The difficulty of this site is that greasy and charged groups lie close together. On the target, a FeoA-like domain protein of ferrous iron transport from Thermoprotei, a binder has to cover helical leucines and pair with an exposed strand edge while accommodating nearby arginines. Every effect on binding described here is a prediction drawn from modelled structures, with nothing measured.

Target: MIPLSTAQEGSLVRVVNVMSGKGLMLRLAELGITPGSIVRVVKVFGSGPILLDVKGSRIAIGRGAAMKIFVEVIGGER

Starting nanobody (VHH): QVQLVESGGGLVQAGGSLRLSCAASGRTSSLDNMGWFRQAPGKEREIVGAILLGSGETYYADSVRGRVTISRDYAQNTVYLQMNSLKPEDTAVYYCAASRNHPFIIALRPSGFDYWGQGTQVTVSS

Predicted starting complex, target first:
């Protein structure tokens, strides 16, 4: 289990837990990011946000949120 | 309610530079993101880039990465889009957009933004 902020570009991850307040948790749930969800890490920009693919939709997550989302790596694709 | 006003569009030669401005007024303290979209004739509105107002983190679409920079004038509630090395395919109406989404999340589709400016034309000649 690792923070999403440390996941490698191209990896496929399963969300294990979201360690945040209700506001961020609800916003993530609206975007399909909840425990058990499968998410692809599309692009990791150096000091910038992390680009995700969630069921075909692209979302950029800032590092502050990515630190609070814990995942397990279940695969990878380049 | 928030009003967004773009300025700085115009005609420029290929290889040139242009800086667009977006002034926000009204209840701006509730905004989490500001961004730039563009729409060429016959095409759908597409993201150019966006900034998370809380952290300053920026996102840029692949088609413009390395050629554009988004910056913010905190005192003036103004966001800028600096465009360099312009190409004829950058010709479009550029729209400023803002959202009350969440301080750490940038939606990348027009439906993720709550407020829109009127647009400013950028024309890049060859």

Numbering runs sequentially along each chain, not by an antibody scheme. At the start, the binder's CDR3 paired its backbone with the target's Ala60 and Gly62 and set Ile105 among the target's leucines, while CDR2 reached the target's Phe45 and Arg63. Each mutant was made from, and compared with, the best design so far, called the parent. All mutations are in the binder.

The first mutant combined N33G, E57D and R109E, and the modelled interaction became far weaker. Glu57 had hydrogen bonded to the backbone of the target's Arg63, and Arg109 to the target's Ser57; Asn33 had no steady contact. Shortening one bonding side chain and reversing the other's charge may have cost both bonds, but the mutant had no reliable pose to inspect.

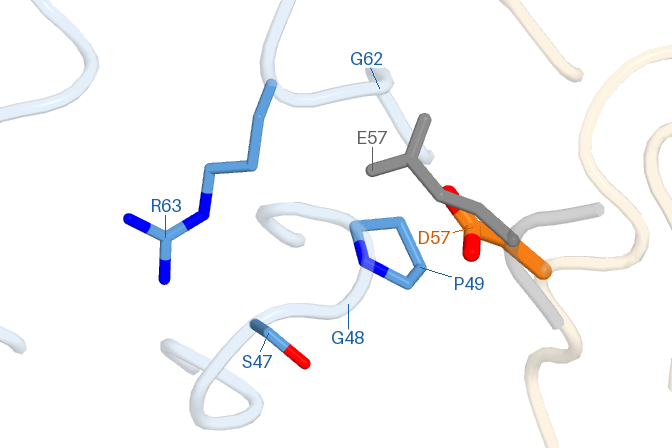
E57D near the target's Gly62 and Arg63, with the old side chain gray, the new one orange and target residues blue. Dashes in these pictures mark polar contacts in a single prediction; the text follows the consensus of the predictions, so the two can differ.

E57L with Y59H also left the modelled interaction much weaker. Leucine cannot make Glu57's side-chain hydrogen bond, and histidine offers the target's Phe45 a smaller, more polar ring than Tyr59 did. Either could have mattered, as no convincing complex emerged.

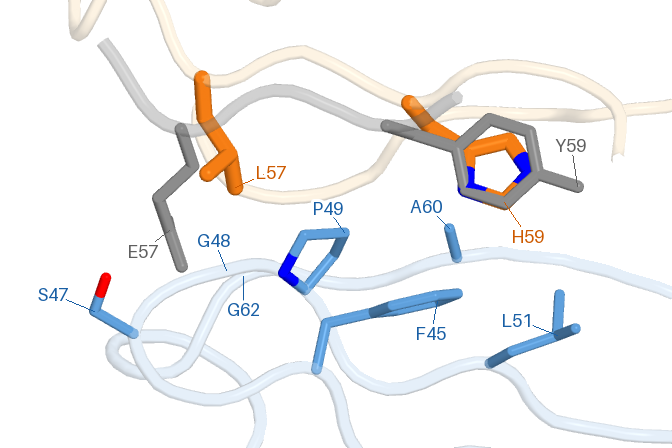
E57L and Y59H beside the target's Phe45, Pro49 and Gly62.

F104E and A107E, both in CDR3, strengthened the modelled interaction. Glu104 kept the phenylalanine's backbone bond to the target's Gly62 and added a hydrogen bond to the backbone of Ala65 in the adjoining helix. Where Ala107 had made no lasting contact, Glu107 formed a salt bridge with the target's Arg27 and lay against its Leu31. Both acids plausibly suited this basic surface, and the pair was carried forward.

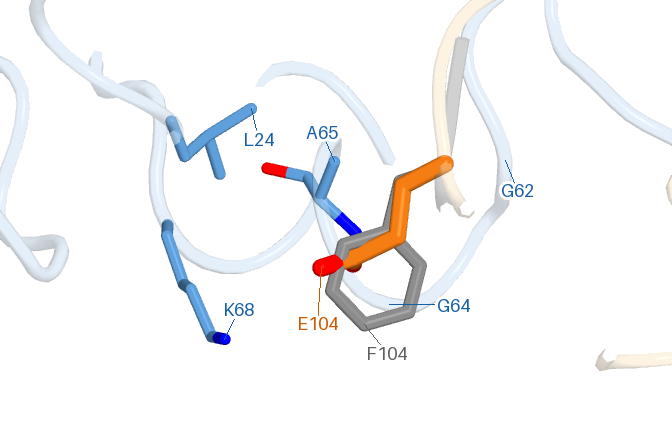
F104E with the target's Gly62, Gly64, Ala65 and Lys68.

Y59R alone made the modelled interaction far weaker. Tyr59 had rested on the target's Phe45 and Leu51, whereas the arginine mutant found no dependable pose. A flexible, charged side chain was probably a poor substitute for a ring on this nonpolar patch.

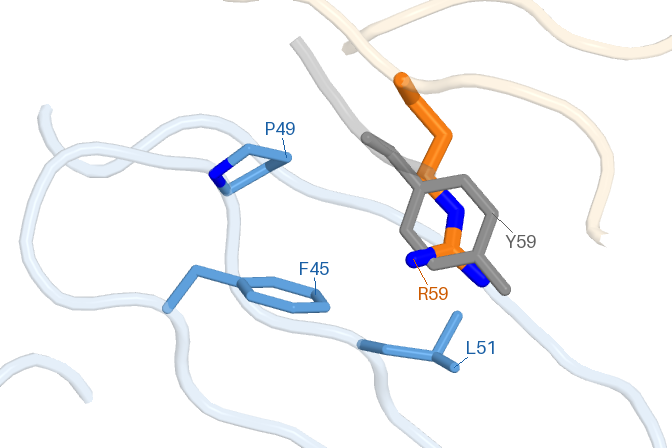
Y59R next to the target's Phe45, Pro49 and Leu51.

With T58A, N101S and S111E, the modelled interaction grew stronger, and this mutant became the parent. The contacts did not show why. Position 58 still only grazed the target's Gly48 and Pro49, Ser101 hydrogen bonded to the target's Arg27 as the asparagine had, and position 111 remained without a steady partner.

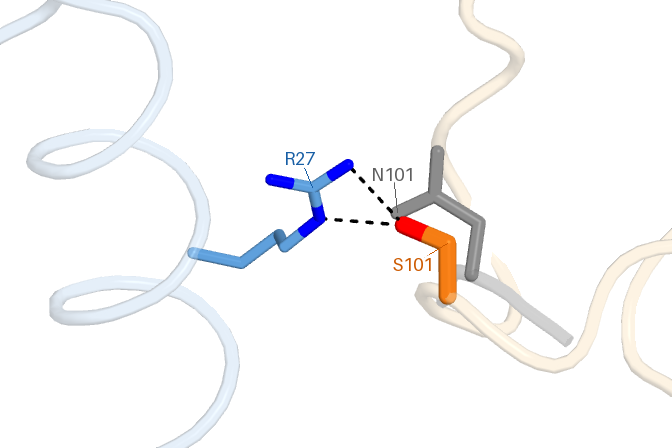
N101S beside the target's Arg27.

The combination of E57D, H102Q and I105F weakened the modelled interaction sharply. Asp57 lost the bond to the target's Arg63 backbone, and Gln102 hardly reached the target, where His102 had covered its Leu24 and Arg27. Phe105 kept the isoleucine's contacts and added the target's Ile59, but the binder's Ser101 and Glu107 both lost their bonds to Arg27. Those polar losses may have outweighed any extra packing.

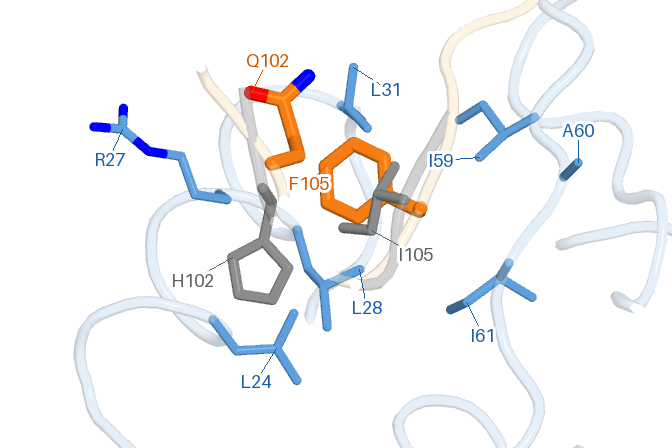
I105F and H102Q among the target's Leu24, Arg27, Leu28 and Leu31.

L52R, E57Q and I105N together gave a far weaker modelled interaction, with no trustworthy pose. Ile105 had sat among the target's Leu24, Leu28, Leu31 and Ile61, where a polar amide would probably be costly to bury. The mutant also neutralised Glu57 and put a charge at position 52, which had just brushed the target's Gly62, so the cause was not isolated.

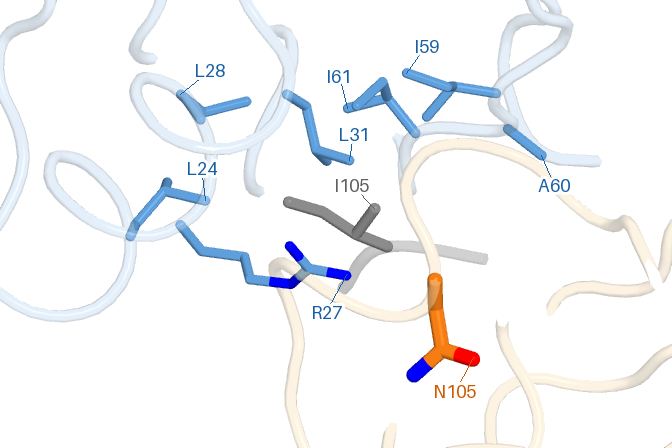
I105N laid onto the parent's pose, near the target's Leu24, Leu28, Leu31 and Ile61.

Next came L52F by itself, and the modelled interaction was stronger. In place of the leucine's glancing touch, the ring lay across the target's Pro49, Ala60, Ile61 and Gly62. These residues seem to form a shallow surface that a broad, flat side chain covers well. The binder's framework Asp62 also gained a salt bridge to the target's Lys43. Phe52 was kept.

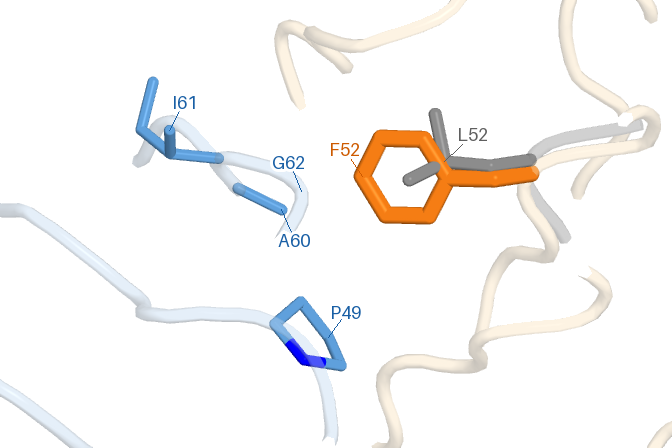
L52F against the target's Pro49, Ala60, Ile61 and Gly62.

A much weaker modelled interaction followed F52L, E57D and L108T. Leu52 again merely skimmed the target's Gly62. Asp57 held the bond to the target's Arg63 this time but lost the glutamate's packing, and Thr108 lacked Leu108's backbone bond to the target's Arg58. A new salt bridge from Glu104 to the target's Lys68 apparently could not make up for three smaller side chains.

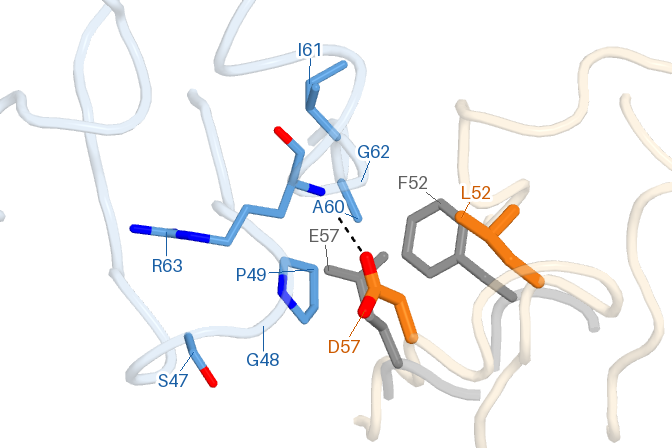
E57D and F52L near the target's Pro49, Ala60, Gly62 and Arg63.

Under E57S, E104L, I105L and L108F, the modelled interaction weakened greatly and no credible pose remained. Both glutamates that had bonded to the target's backbone, at its Arg63 and Ala65, were gone, and two nonpolar side chains had changed shape. Their separate effects could not be told apart.

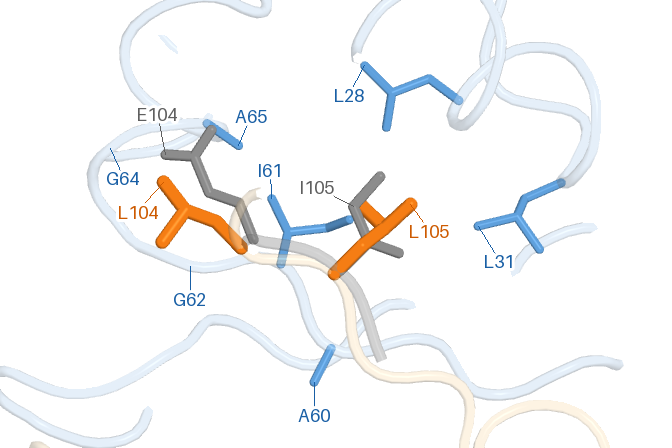
I105L and E104L with the target's Leu28, Leu31, Ile61 and Ala65.

Y59G and H102K likewise produced a far weaker modelled interaction. Glycine left almost nothing against the target's Phe45, and Lys102 made only faint contact with its Arg27, without the histidine's packing on Leu24. The binder's Glu107 lost its salt bridge too, perhaps because the lysine disturbed the charged groups around that arginine.

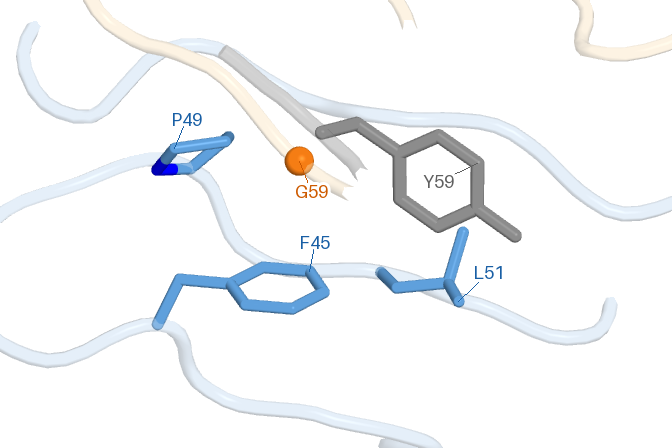
Y59G beside the target's Phe45, Pro49 and Leu51.

G54R, L108E, P110E and G112A made the modelled interaction stronger, and all four were retained. Only position 108 touched the target steadily. Its glutamate kept the leucine's backbone bond to the target's Arg58 and lay against that residue and Leu51, without a salt bridge. The binder's Arg65 gained a bond to the target's Val44 backbone, but some packing was lost elsewhere, leaving the gain poorly explained.

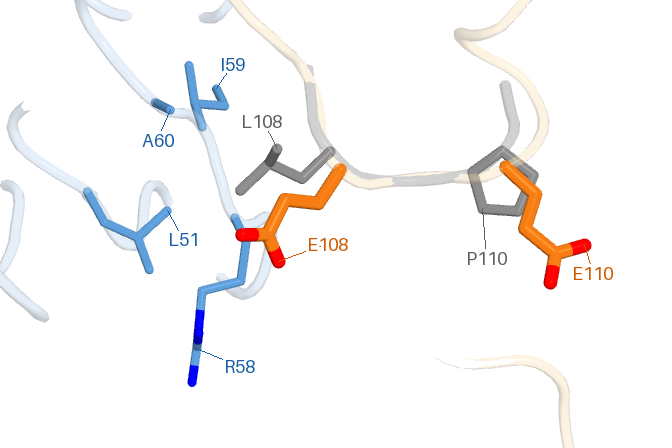
L108E and P110E near the target's Leu51, Arg58 and Ala60.

After E108L and E110A, the modelled interaction was essentially unchanged, and the parent stayed. Leu108 made the same backbone bond to the target's Arg58, and position 110 still had no steady contact. The two acids therefore seemed dispensable, suggesting that the preceding gain came from Arg54, Ala112 or the removal of Pro110.

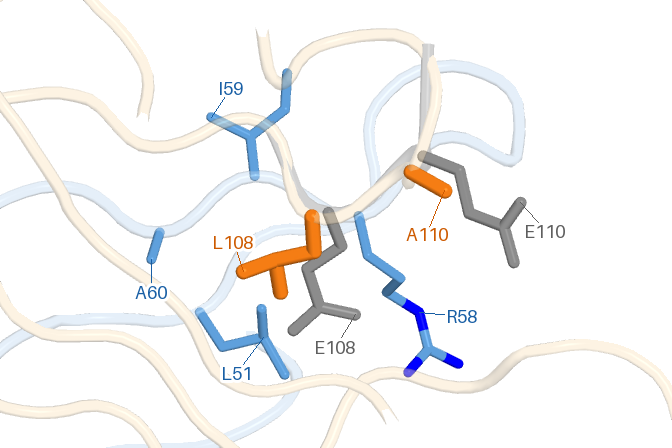
E108L and E110A near the target's Leu51, Arg58 and Ala60.

For E104K with I105G, the modelled interaction was far weaker, and the complex could not be placed with confidence. Glycine removed the side chain that had filled the target's leucine patch. Lysine could not accept Glu104's hydrogen bond from the target's Ala65 backbone, and it brought positive charge to a basic region.

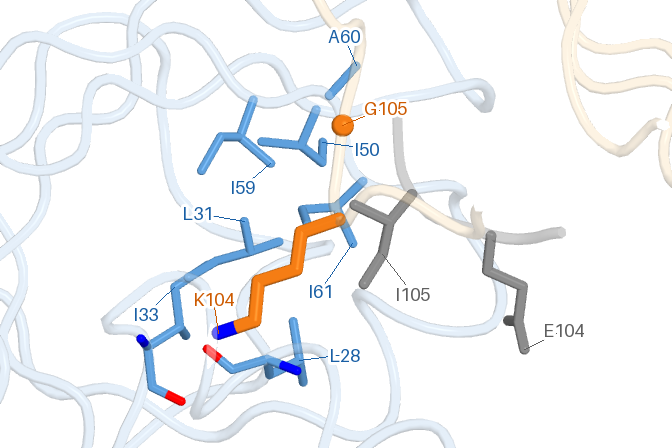
I105G and E104K laid onto the parent's pose, with the target's Leu28, Leu31 and Ile61.

The single mutation I105Y left the modelled interaction about level, so it was not adopted. Tyrosine still met the target's Leu24, Arg27 and Leu31, trading Leu28 for Ile59, while the binder's Glu104 lost its bond to the target's Ala65. The patch evidently had room for a ring but no preference for this one.

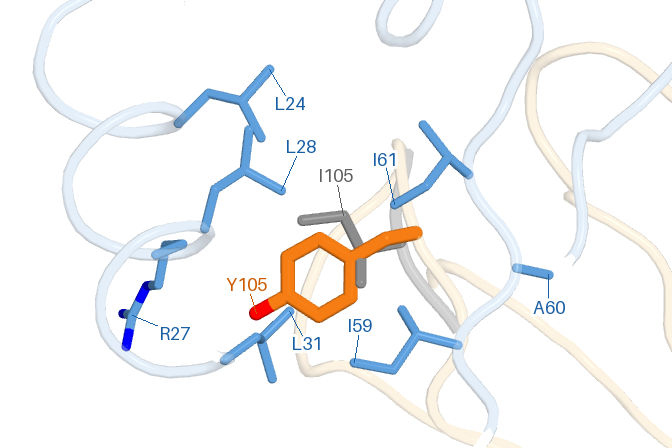
I105Y among the target's Leu24, Arg27, Leu31 and Ile59.

Y59F, E104D, I106L and E108W weakened the modelled interaction. Phe59 and Trp108 reproduced their predecessors' contacts, and Leu106 kept the backbone bond to the target's Ala60. Asp104, one carbon shorter than glutamate, no longer reached the target's Ala65. That was a plausible cause, although the binder's Arg65 also lost its bond to the target's Val44.

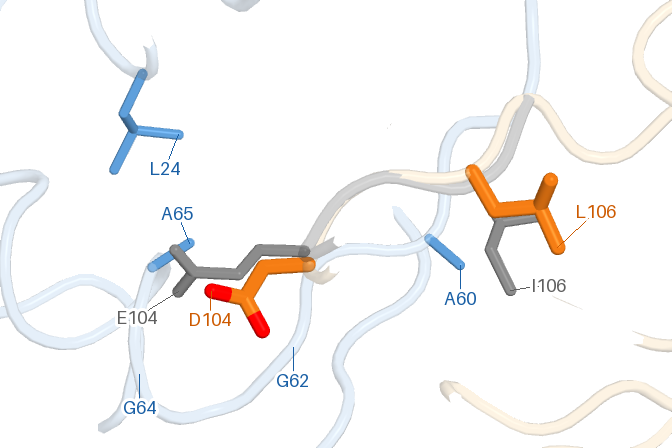
E104D and I106L with the target's Ala60, Gly62 and Ala65.

The best design overall carried L52F, G54R, T58A, N101S, F104E, A107E, L108E, P110E, S111E and G112A. Its modelled interaction was far stronger than the starting nanobody's, with a confidently predicted interface.

Final sequence: QVQLVESGGGLVQAGGSLRLSCAASGRTSSLDNMGWFRQAPGKEREIVGAIFLRSGEAYYADSVRGRVTISRDYAQNTVYLQMNSLKPEDTAVYYCAASRSHPEIIEEREEAFDYWGQGTQVTVSS

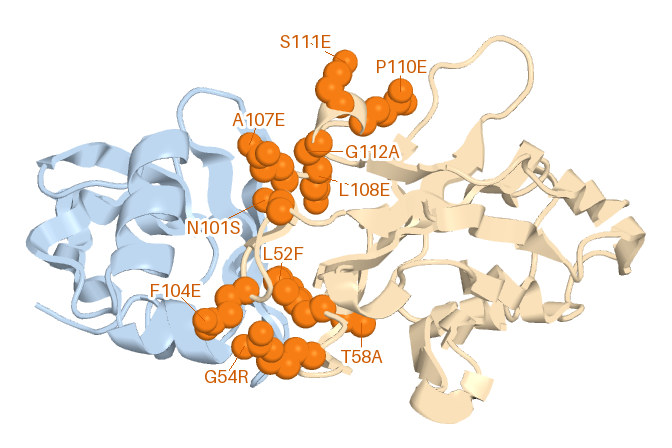
The whole final complex, with the target pale blue, the binder pale orange and side chains that differ from the start as orange spheres.

The predictions favored a CDR3 whose backbone at positions 104, 106 and 108 paired with the target's Gly62, Ala60 and Arg58, with either leucine or glutamate serving at 108. They favored a substantial hydrophobic side chain at 105, isoleucine or tyrosine, for the target's leucines. Aromatic rings suited binder position 52, over the target's Pro49 and strand, and position 59, against its Phe45. The preferred polar arrangement had the binder's Glu57 and Glu104 bonding to the target's backbone at Arg63 and Ala65, with Ser101, His102 and Glu107 gathered around the target's Arg27.

The clearest thing to avoid was arginine at binder position 59. Replacing Glu57 or His102, shortening Glu104 or reversing its charge, and putting glycine or asparagine at 105 also accompanied weaker predicted binding, though only ever alongside other mutations.